Shaping an antibody against a XisI protein

A tryptophan, the only one in the whole target, sits on a helix in the site we are looking at. Elsewhere the site offers hydrophobic strand residues and loops carrying aromatic and charged side chains. The target is the XisI protein of an Anaerolineae bacterium, possibly just one domain of it, and the binder is an antibody Fv.

The target sequence: MNDTPQLIHIVQYEVDDYAKGTTFGGITYPISDAERQTYSVIIVPDVPRKYKAGVVVVARVLNDKVIIDEDITDRPLWEELVRAGIPREQIILAYAGEKAPEPPES

The starting antibody: VH: QVQLQQSGPGLVKPSGTLSLTCAVSGAPIDFSDSWSWVRQSPGRGLEWIGGIRLFGGARYSPSLKSRVTMSVDQPKNQFSLHLTSVTAADTAVYYCARVQYYSGYWGQGTLVTVSS VL: DIQLTQSPSSLSVSVGDRVTITCRASQAIYSLLAWYQQKPGKAPKLLLYAADNLQSGVPSRFSGSGSGTDFTLTISSLQPEDFATYYCQHFESPRFFGGGTKVEIK

The two are predicted to dock like this:
């Protein structure tokens, strides 16, 4: 049973997993906006910098759907969400061109 | 204007190693992109060989996985393909591509012939 | 591994004809399919992504449809520059191509 609070918990947990450890000569940070149900991981390179700081993954929960706006990894977030019990049909790969619902105007 | 320029020998001996390089101009190789190789035998369809991210590693076609490696040379802004133990079946036009989820930028293609 | 079957393998058509090409996936790929055009001696060119999104600079006579396993590329009124071979490709690794559809002058 995946109601909205459980969906949010799964998404936040799985997104935050991308911020565990140090890899690629940088430090990952979980960055979230709980009011907008938006969860992300960024990476900041160690000094001396060999790449730009950037987004690793971004996911939003909207209307009981999970919208993945960015995923630059070779371990796709959507696969981890499916493994955690979220049906693929509830996941929208916006970064790949799947159409996401627009937020309600008010 | 991102452009991909391929280089490498067009003739390779059987049992040798096919090596190609793709030089990227107009943008640096960044960790957010994937870089791929695709080949096409004469008169045949496109075959995905594999792709590599700067820090995310490589993925290869299962049929070629045991013979292929890819690498990125970030200082030179280049990425490369190595295919070992080649036979006549590896004769093809080889393309490199920049993948921002889909292959939107392609190199010019390099015909590689495997012949003694 | 997901296999893509294109049909027909070739067709002979006249300028002005409506052309329909199909691509079938061996299992559900939702909307994660791209279409490419290739002319002899040239690199492939991306036409559509995520089944029905037109790439920038591609004429509006090209359109795509489908989701799940069955996908269609349509050229509403064939132009002389549209004689080419068309390929579908799956978004996820392994990123196999369909076998191609050669569109030839009648």
């Amino acid at each position: 049973m995946n109601d909205t609070p459980q969906l949010i918990h799964i998404v936040q947990y799985e997104v935050d997993d991308y911020a565990k450890g140090t890899t690629f000569g940088g430090i990952t940070y979980p960055i979230s906006d709980a009011e907008r149900q938006t969860y992300s991981v960024i990476i900041v390179p160690d000094v001396p910098r060999k790449y730009k700081a950037g987004v690793v993954v971004v996911a939003r929960v909207l209307n009981d759907k999970v919208i993945i706006d960015e995923d630059i990894t070779d371990r796709p977030l959507w696969e981890e969400l499916v493994r955690a019990g979220i049906p693929r049909e509830q996941i929208i790969l916006a970064y790949a061109g799947e159409k996401a619902p627009e937020p309600p105007e008010s | 204007q991102v452009q991909l320029q391929q280089s490498g020998p067009g003739l390779v001996k059987p049992s040798g190693t096919l090596s190609l390089t793709c030089a990227v101009s107009g943008a640096p190789i960044d960790f957010s992109d994937s870089w791929s190789w695709v080949r096409q035998s004469p008169g045949r369809g496109l075959e995905w060989i594999g792709g590599i991210r700067l820090f995310g590693g490589a993925r290869y076609s299962p049929s070629l996985k045991s013979r292929v490696t890819m690498s990125v040379d970030q200082p030179k802004n280049q990425f490369s393909l190595h295919l070992t133990s080649v036979t006549a079946a590896d004769t093809a036009v080889y393309y490199c591509a920049r993948v921002q989820y889909y292959s939107g930028y392609w190199g010019q293609g390099t015909l590689v012939t495997v012949s003694s | 591994d997901i296999q893509l079957t294109q049909s027909p393998s070739s067709l002979s058509v006249s300028v002005g004809d409506r052309v329909t090409i199909t691509c079938r996936a061996s299992q559900a790929i939702y909307s994660l399919l791209a279409w490419y055009q290739q002319k002899p001696g040239k690199a492939p060119k991306l036409l559509l992504y995520a089944a029905d999104n037109l790439q920038s600079g591609v004429p509006s006579r090209f359109s795509g449809s489908g989701s799940g396993t069955d996908f269609t590329l349509t050229i509403s009124s064939l132009q002389p520059e549209d004689f080419a071979t068309y390929y579908c490709q799956h978004f996820e690794s392994p990123r196999f191509f369909g076998g191609g559809t050669k569109v030839e002058i009648k």

Every structure and binding change here comes from a model's predictions, not from measurement. Antibody residues are marked HC for the heavy chain or LC for the light chain, and are numbered sequentially along each. Unmarked residues belong to the target.

At the start, HC Phe31 and HC Phe55 meet the region around Tyr51, while HC Arg53 reaches Ile72 and Asp74. CDR-H3 and the light chain gather around the stretch from Tyr95 to Lys99, and LC Glu92 hydrogen-bonds to that tryptophan, Trp78. We compare each variant with the working design, the best one so far.

We begin with LC Tyr30→Asn, LC Asp52→Tyr and LC Phe91→Trp, and predicted binding is sharply reduced. The original residues lie against Arg88, form a salt bridge with Lys99, and touch Tyr95 and Ala96, respectively. The model cannot place the variant reliably, so we cannot tell which disturbance matters. We keep the starting design.

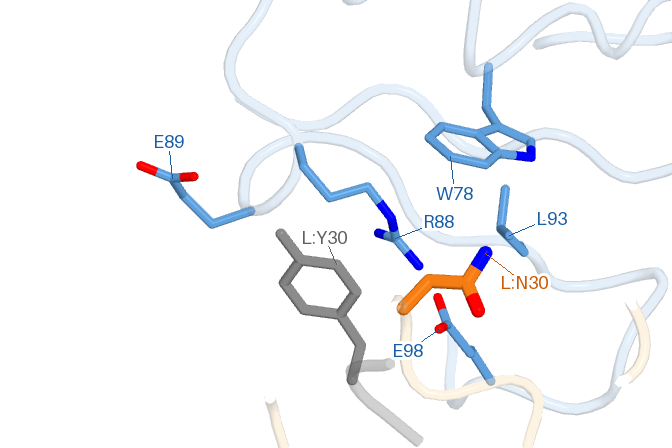
LC Tyr30→Asn near Trp78, Arg88 and Leu93, with the old side chain gray, the new one orange and target residues blue. Each close-up shows one of several predicted models, with close polar atoms joined by dashes; a bond that most other predictions lack is treated as absent in the text.

HC Phe31→Asp, LC Tyr30→Glu and LC Ser31→Pro together are strongly disfavored by the calculation, with no trustworthy complex. A charge replaces the ring that nestles among Ile43, Tyr51, Gly54 and Ile72. The ring beside Arg88 goes too, and proline cannot supply the serine's hydrogen bond to Glu98. Any of these could be costly.

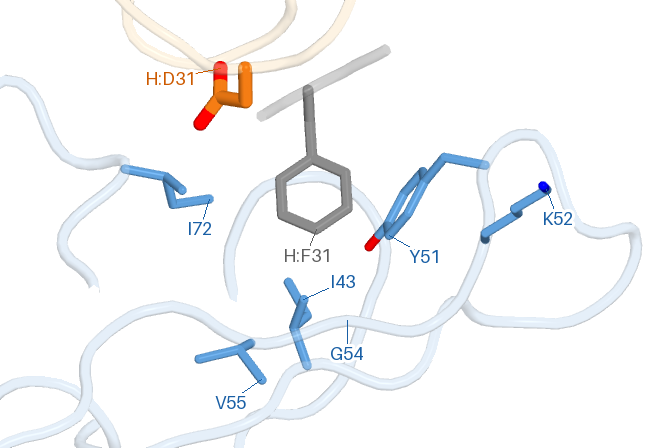
HC Phe31→Asp near Ile43, Tyr51 and Ile72, with the variant laid onto the earlier design's pose.

With HC Phe31→Pro, HC Tyr102→His and LC Glu92→Asp, predicted binding is essentially unchanged. The proline retains only Tyr51, the histidine loses the tyrosine's hold on Ala96, and the aspartate still hydrogen-bonds to Trp78. HC Tyr101 lets go of Glu70 but picks up Ala96. Shortening LC Glu92 may ease repulsion from Glu79, though the contacts do not fully explain the tie. The working design stays.

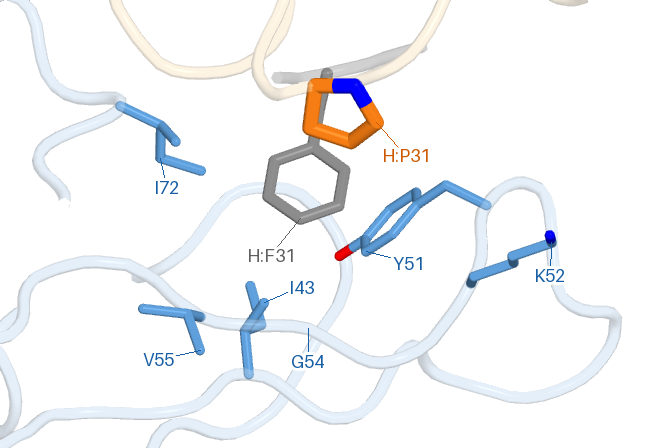
HC Phe31→Pro beside Ile43, Tyr51 and Ile72.

Next come HC Ser32→Thr, LC Leu32→Ala and LC Asp52→Asn, and the predicted effect is strongly negative. The serine only grazes Ile72, but the leucine rests on Leu93 and Glu98, and the aspartate pairs with Lys99. Losing hydrophobic bulk or charge could explain the result, though the model offers no dependable arrangement to inspect.

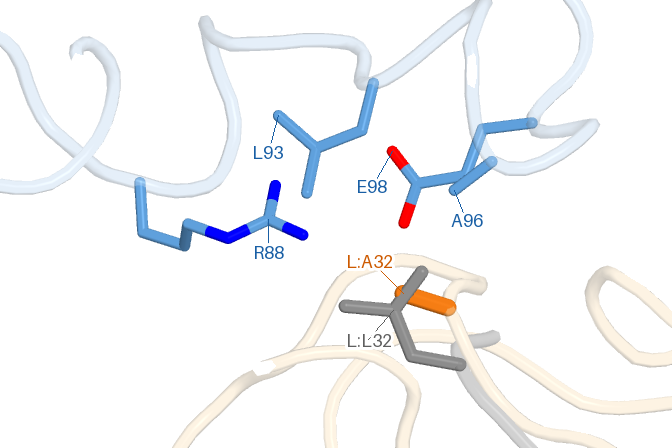
LC Leu32→Ala near Leu93, Ala96 and Glu98.

LC Leu32→Arg, on its own, underperforms badly in silico. You might expect arginine to pair with Glu98, but no convincing complex emerges. The leucine also covers Leu93, and Arg88 is nearby, so this spot probably suits a compact hydrophobic group better than a long, charged one.

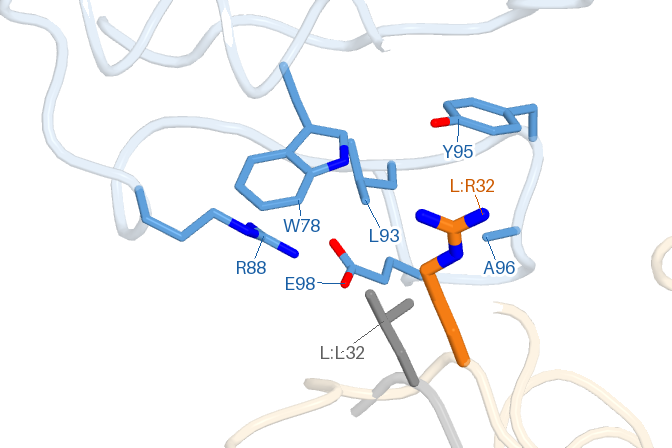
LC Leu32→Arg among Arg88, Leu93 and Glu98.

HC Tyr101→Thr leaves predicted binding about level. The tyrosine hydrogen-bonds to Glu70 and leans on Tyr95, whereas the threonine bonds to the Tyr95 backbone and touches Ala96. HC Phe31 and HC Phe55 also pick up contacts. One set of interactions seems to substitute for another, and we retain the tyrosine.

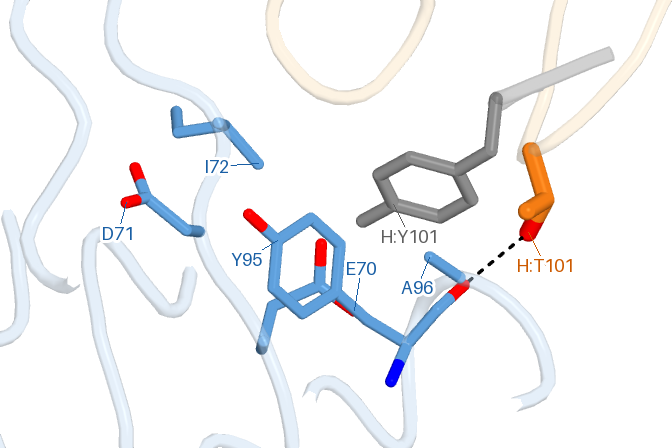
HC Tyr101→Thr near Glu70, Tyr95 and Ala96.

The combination of HC Tyr102→Phe, LC Leu32→Asn and LC Phe91→Tyr is predicted to diminish binding greatly, and its placement is uncertain. Both aromatic changes alter hydroxyl groups around Ala96, while asparagine puts a polar group where leucine meets Leu93. That last change is a plausible suspect, given the arginine result, but it is not isolated here.

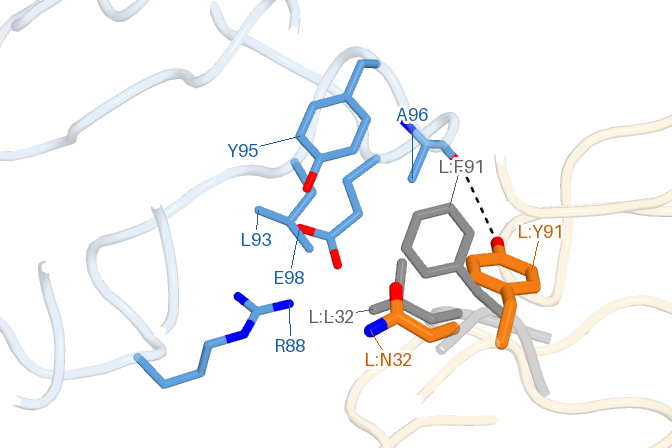
LC Leu32→Asn and LC Phe91→Tyr near Leu93, Tyr95 and Ala96.

For HC Ser32→His, HC Phe55→Met and LC Tyr30→Arg, predicted binding falls steeply, without a credible docking. Histidine adds bulk near Ile72, methionine replaces the ring against Phe24 and Tyr51, and arginine brings a positive charge toward Arg88. Each is a possible liability.

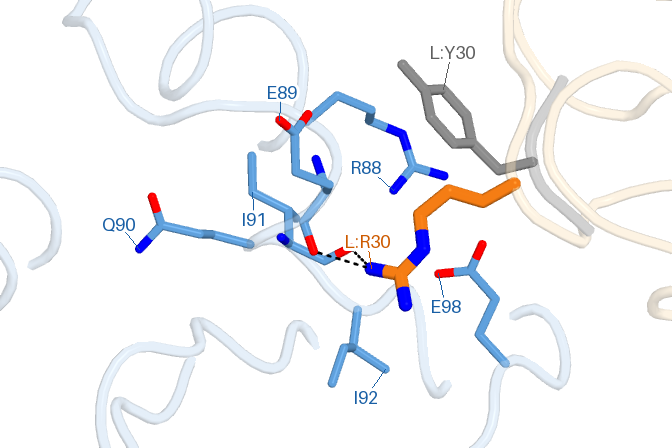
LC Tyr30→Arg near Arg88, Glu89 and Glu98.

The calculation also heavily disfavors LC Tyr30→His, LC Tyr49→Leu and LC Glu92→Trp. These replace the rings touching Arg88 and Gly97 and put a bulky indole in place of the hydrogen-bond partner of Trp78. With no reliable structure we cannot divide the blame, and the starting design remains our reference.

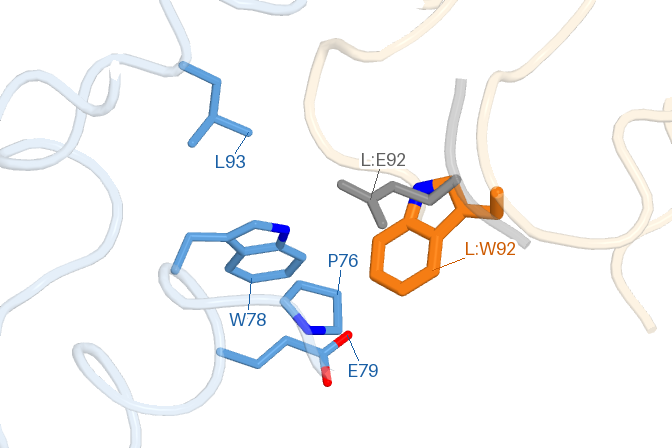
LC Glu92→Trp beside Pro76, Trp78 and Glu79.

Now take LC Phe91→Tyr alone. It is predicted to boost binding. The phenylalanine touches Tyr95 and Ala96; the tyrosine stays against Ala96 and hydrogen-bonds to its backbone, as HC Tyr102 gives up its own contacts there. The added hydroxyl likely lets one residue provide both packing and a polar anchor. This change was also in an earlier, disfavored trio, which shows how companions can mask a gain. It enters the working design.

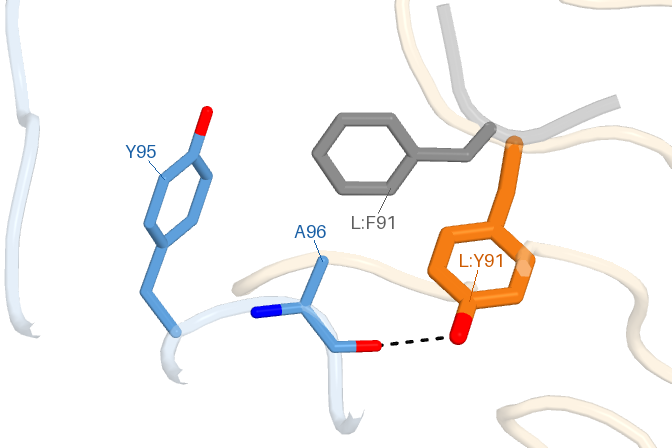
LC Phe91→Tyr next to Tyr95 and Ala96.

The variant with HC Pro28→Leu, HC Gly56→Phe and LC Gln55→Glu outperforms that design in silico. The proline has no lasting contact, while the leucine reaches Lys50 and Tyr51. Where glycine merely brushes Phe24 and Asp74, phenylalanine settles against Ile43, Val56 and Ile72. LC position 55 stays out of contact. Covering more hydrophobic surface is a reasonable explanation, although no single change can take the credit. We carry all three forward.

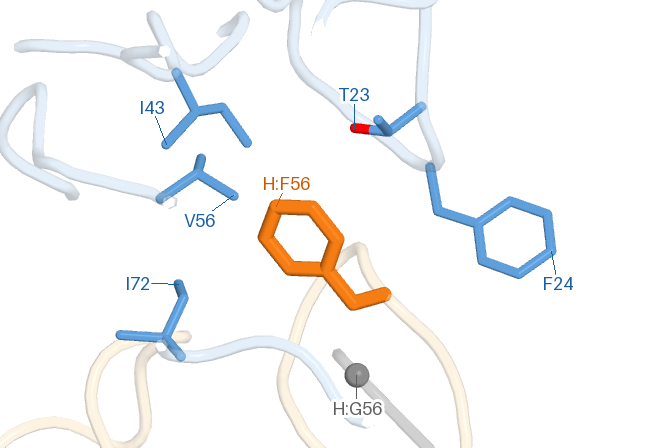
HC Gly56→Phe among Phe24, Ile43, Val56 and Ile72.

With HC Phe56→Tyr, the predicted effect is negative. The ring keeps Val56 and Ile72 but trades Ile43 for Thr23, and HC Phe55 loses Pro45. The hydroxyl finds no hydrogen bond with the target, and may push the ring off its hydrophobic seat. Phenylalanine stays.

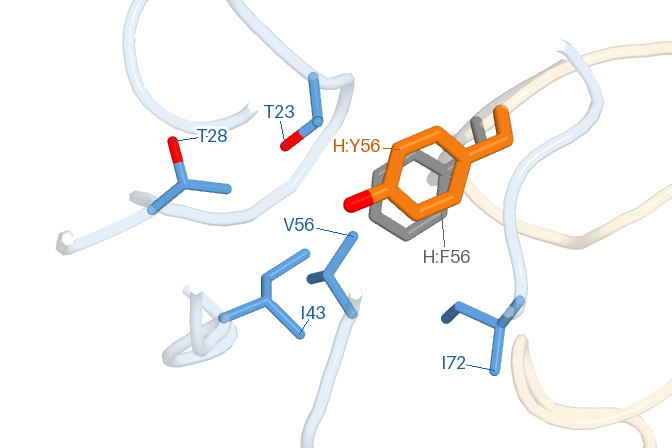
HC Phe56→Tyr near Thr23, Ile43, Val56 and Ile72.

LC Tyr91→Asp is predicted to diminish binding. Both the packing and the backbone bond at Ala96 disappear, along with the hydrogen bonds from HC Tyr101 to Asp71 and LC Glu92 to Trp78. Aspartate is presumably too short to do the job of an aromatic ring here, so we keep tyrosine.

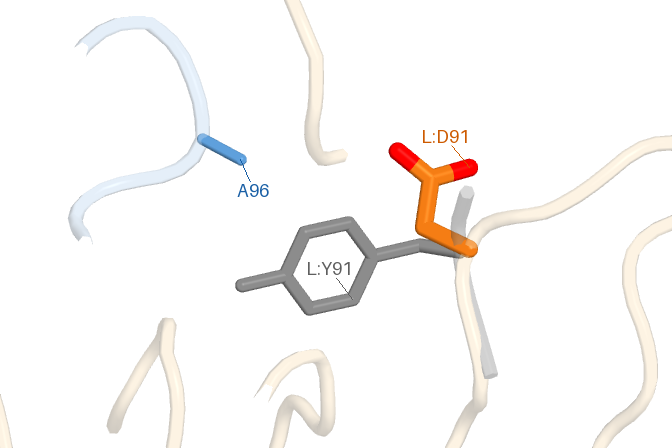
LC Tyr91→Asp near Ala96.

HC Ser34→Glu with HC Gly104→Tyr is favored by the calculation. Neither position makes steady contact with the target before or after, and HC Phe55 and HC Tyr101 actually shed some packing. The contacts do not explain this gain. Both changes join the working design.

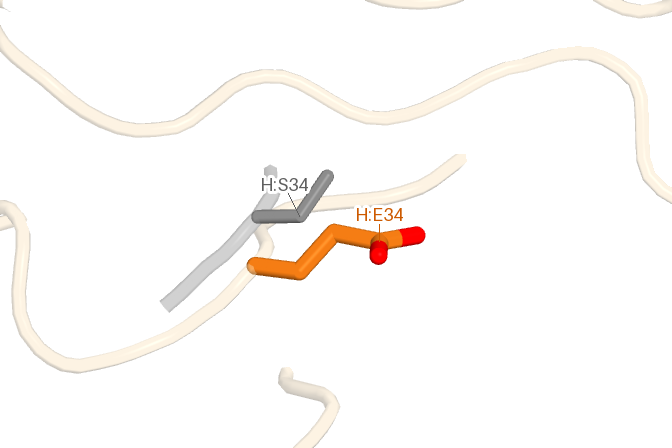
HC Ser34→Glu, with no target residue close enough to draw.

Then we have HC Asp33→Tyr, HC Arg59→Lys and HC Gln100→Arg, and predicted binding is improved. HC position 33 stays clear of the target, and the lysine only skims Asp74, where arginine had rested. HC Arg100, however, forms a salt bridge with Glu70, which glutamine did not engage. That pairing may drive the gain, but the changes arrive together, and we adopt them together.

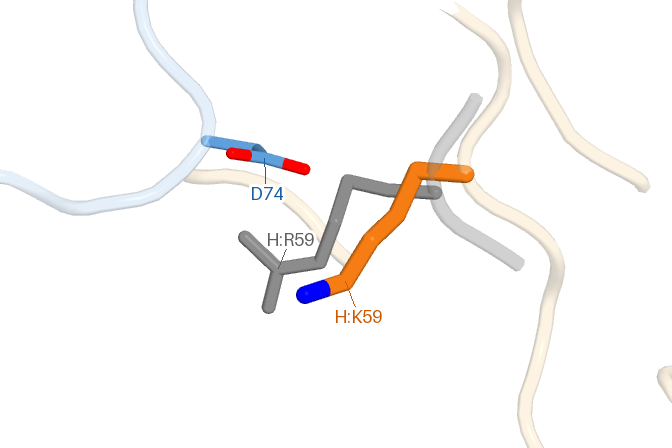
HC Arg59→Lys beside Asp74.

HC Lys59→Asp, LC Tyr49→Arg and LC Asn53→Pro have a large negative predicted effect. Aspartate now faces the like charge of Asp74. Arginine scarcely reaches Gly97, where the tyrosine lay, and proline loses the asparagine's bond to the Gly97 backbone. LC Ala50 also slips off Gly97. Repulsion and a loosened grip on this loop probably both contribute, and we keep none of these changes.

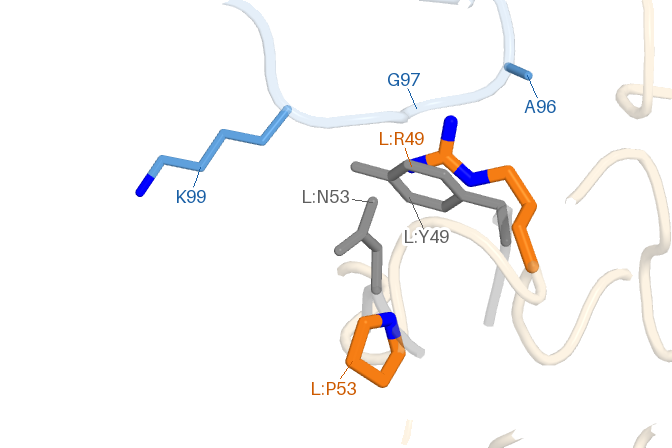
LC Tyr49→Arg and LC Asn53→Pro near Ala96, Gly97 and Lys99.

HC Arg53→Tyr underperforms by a wide margin in silico. The arginine lies along Ile72 and hydrogen-bonds to its backbone. Tyrosine touches Ile72, Thr73 and Asp74 but lacks that bond, and a new bond from HC Lys59 to the Asp74 backbone does not make up the difference. Since the tied variant with HC Pro31 also lost the Ile72 bond, the missing positive charge near Asp74 may matter as well.

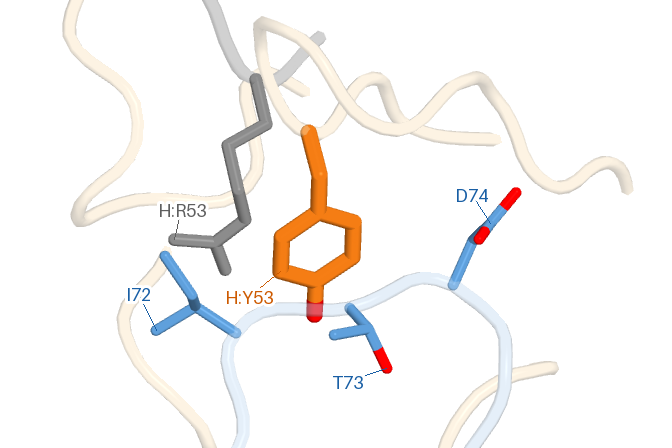
HC Arg53→Tyr against Ile72, Thr73 and Asp74.

The best design overall is therefore the one that introduced HC Arg100. Relative to the start, it carries HC Leu28, HC Tyr33, HC Glu34, HC Phe56, HC Lys59, HC Arg100 and HC Tyr104, plus LC Glu55 and LC Tyr91. Its predicted binding is greatly improved, and the model is confident in its interface.

The final sequence: VH: QVQLQQSGPGLVKPSGTLSLTCAVSGALIDFSYEWSWVRQSPGRGLEWIGGIRLFFGAKYSPSLKSRVTMSVDQPKNQFSLHLTSVTAADTAVYYCARVRYYSYYWGQGTLVTVSS VL: DIQLTQSPSSLSVSVGDRVTITCRASQAIYSLLAWYQQKPGKAPKLLLYAADNLESGVPSRFSGSGSGTDFTLTISSLQPEDFATYYCQHYESPRFFGGGTKVEIK

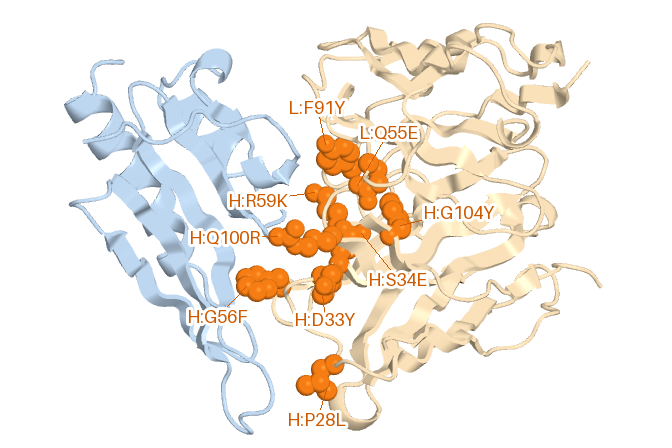
The final complex, with the target pale blue, the binder pale orange and side chains that differ from the start as orange spheres.

So what does this target want? The predictions favor hydrophobic cover from Tyr51 across Ile43, Val56 and Ile72, supplied by HC Leu28, HC Phe31, HC Phe55 and HC Phe56, though a variant with proline at HC position 31 held level. Along the acidic stretch from Glu70 to Asp74, they favor arginine at HC position 53 and, with less direct evidence, at HC position 100. On the light chain, they favor leucine at position 32 against Leu93, and tyrosine at position 91 to bond with the Ala96 backbone. LC Tyr30 near Arg88, LC Tyr49 and LC Asn53 at Gly97, and a hydrogen-bond partner for Trp78 look worth preserving, although they were only changed in groups.

The calculations argue against arginine at LC position 32, aspartate at LC position 91, tyrosine at HC positions 53 and 56, and probably a negative charge facing Asp74. The same added hydroxyl is favored at Ala96 and disfavored near Ile43, apparently because it pays only where the target offers it a partner.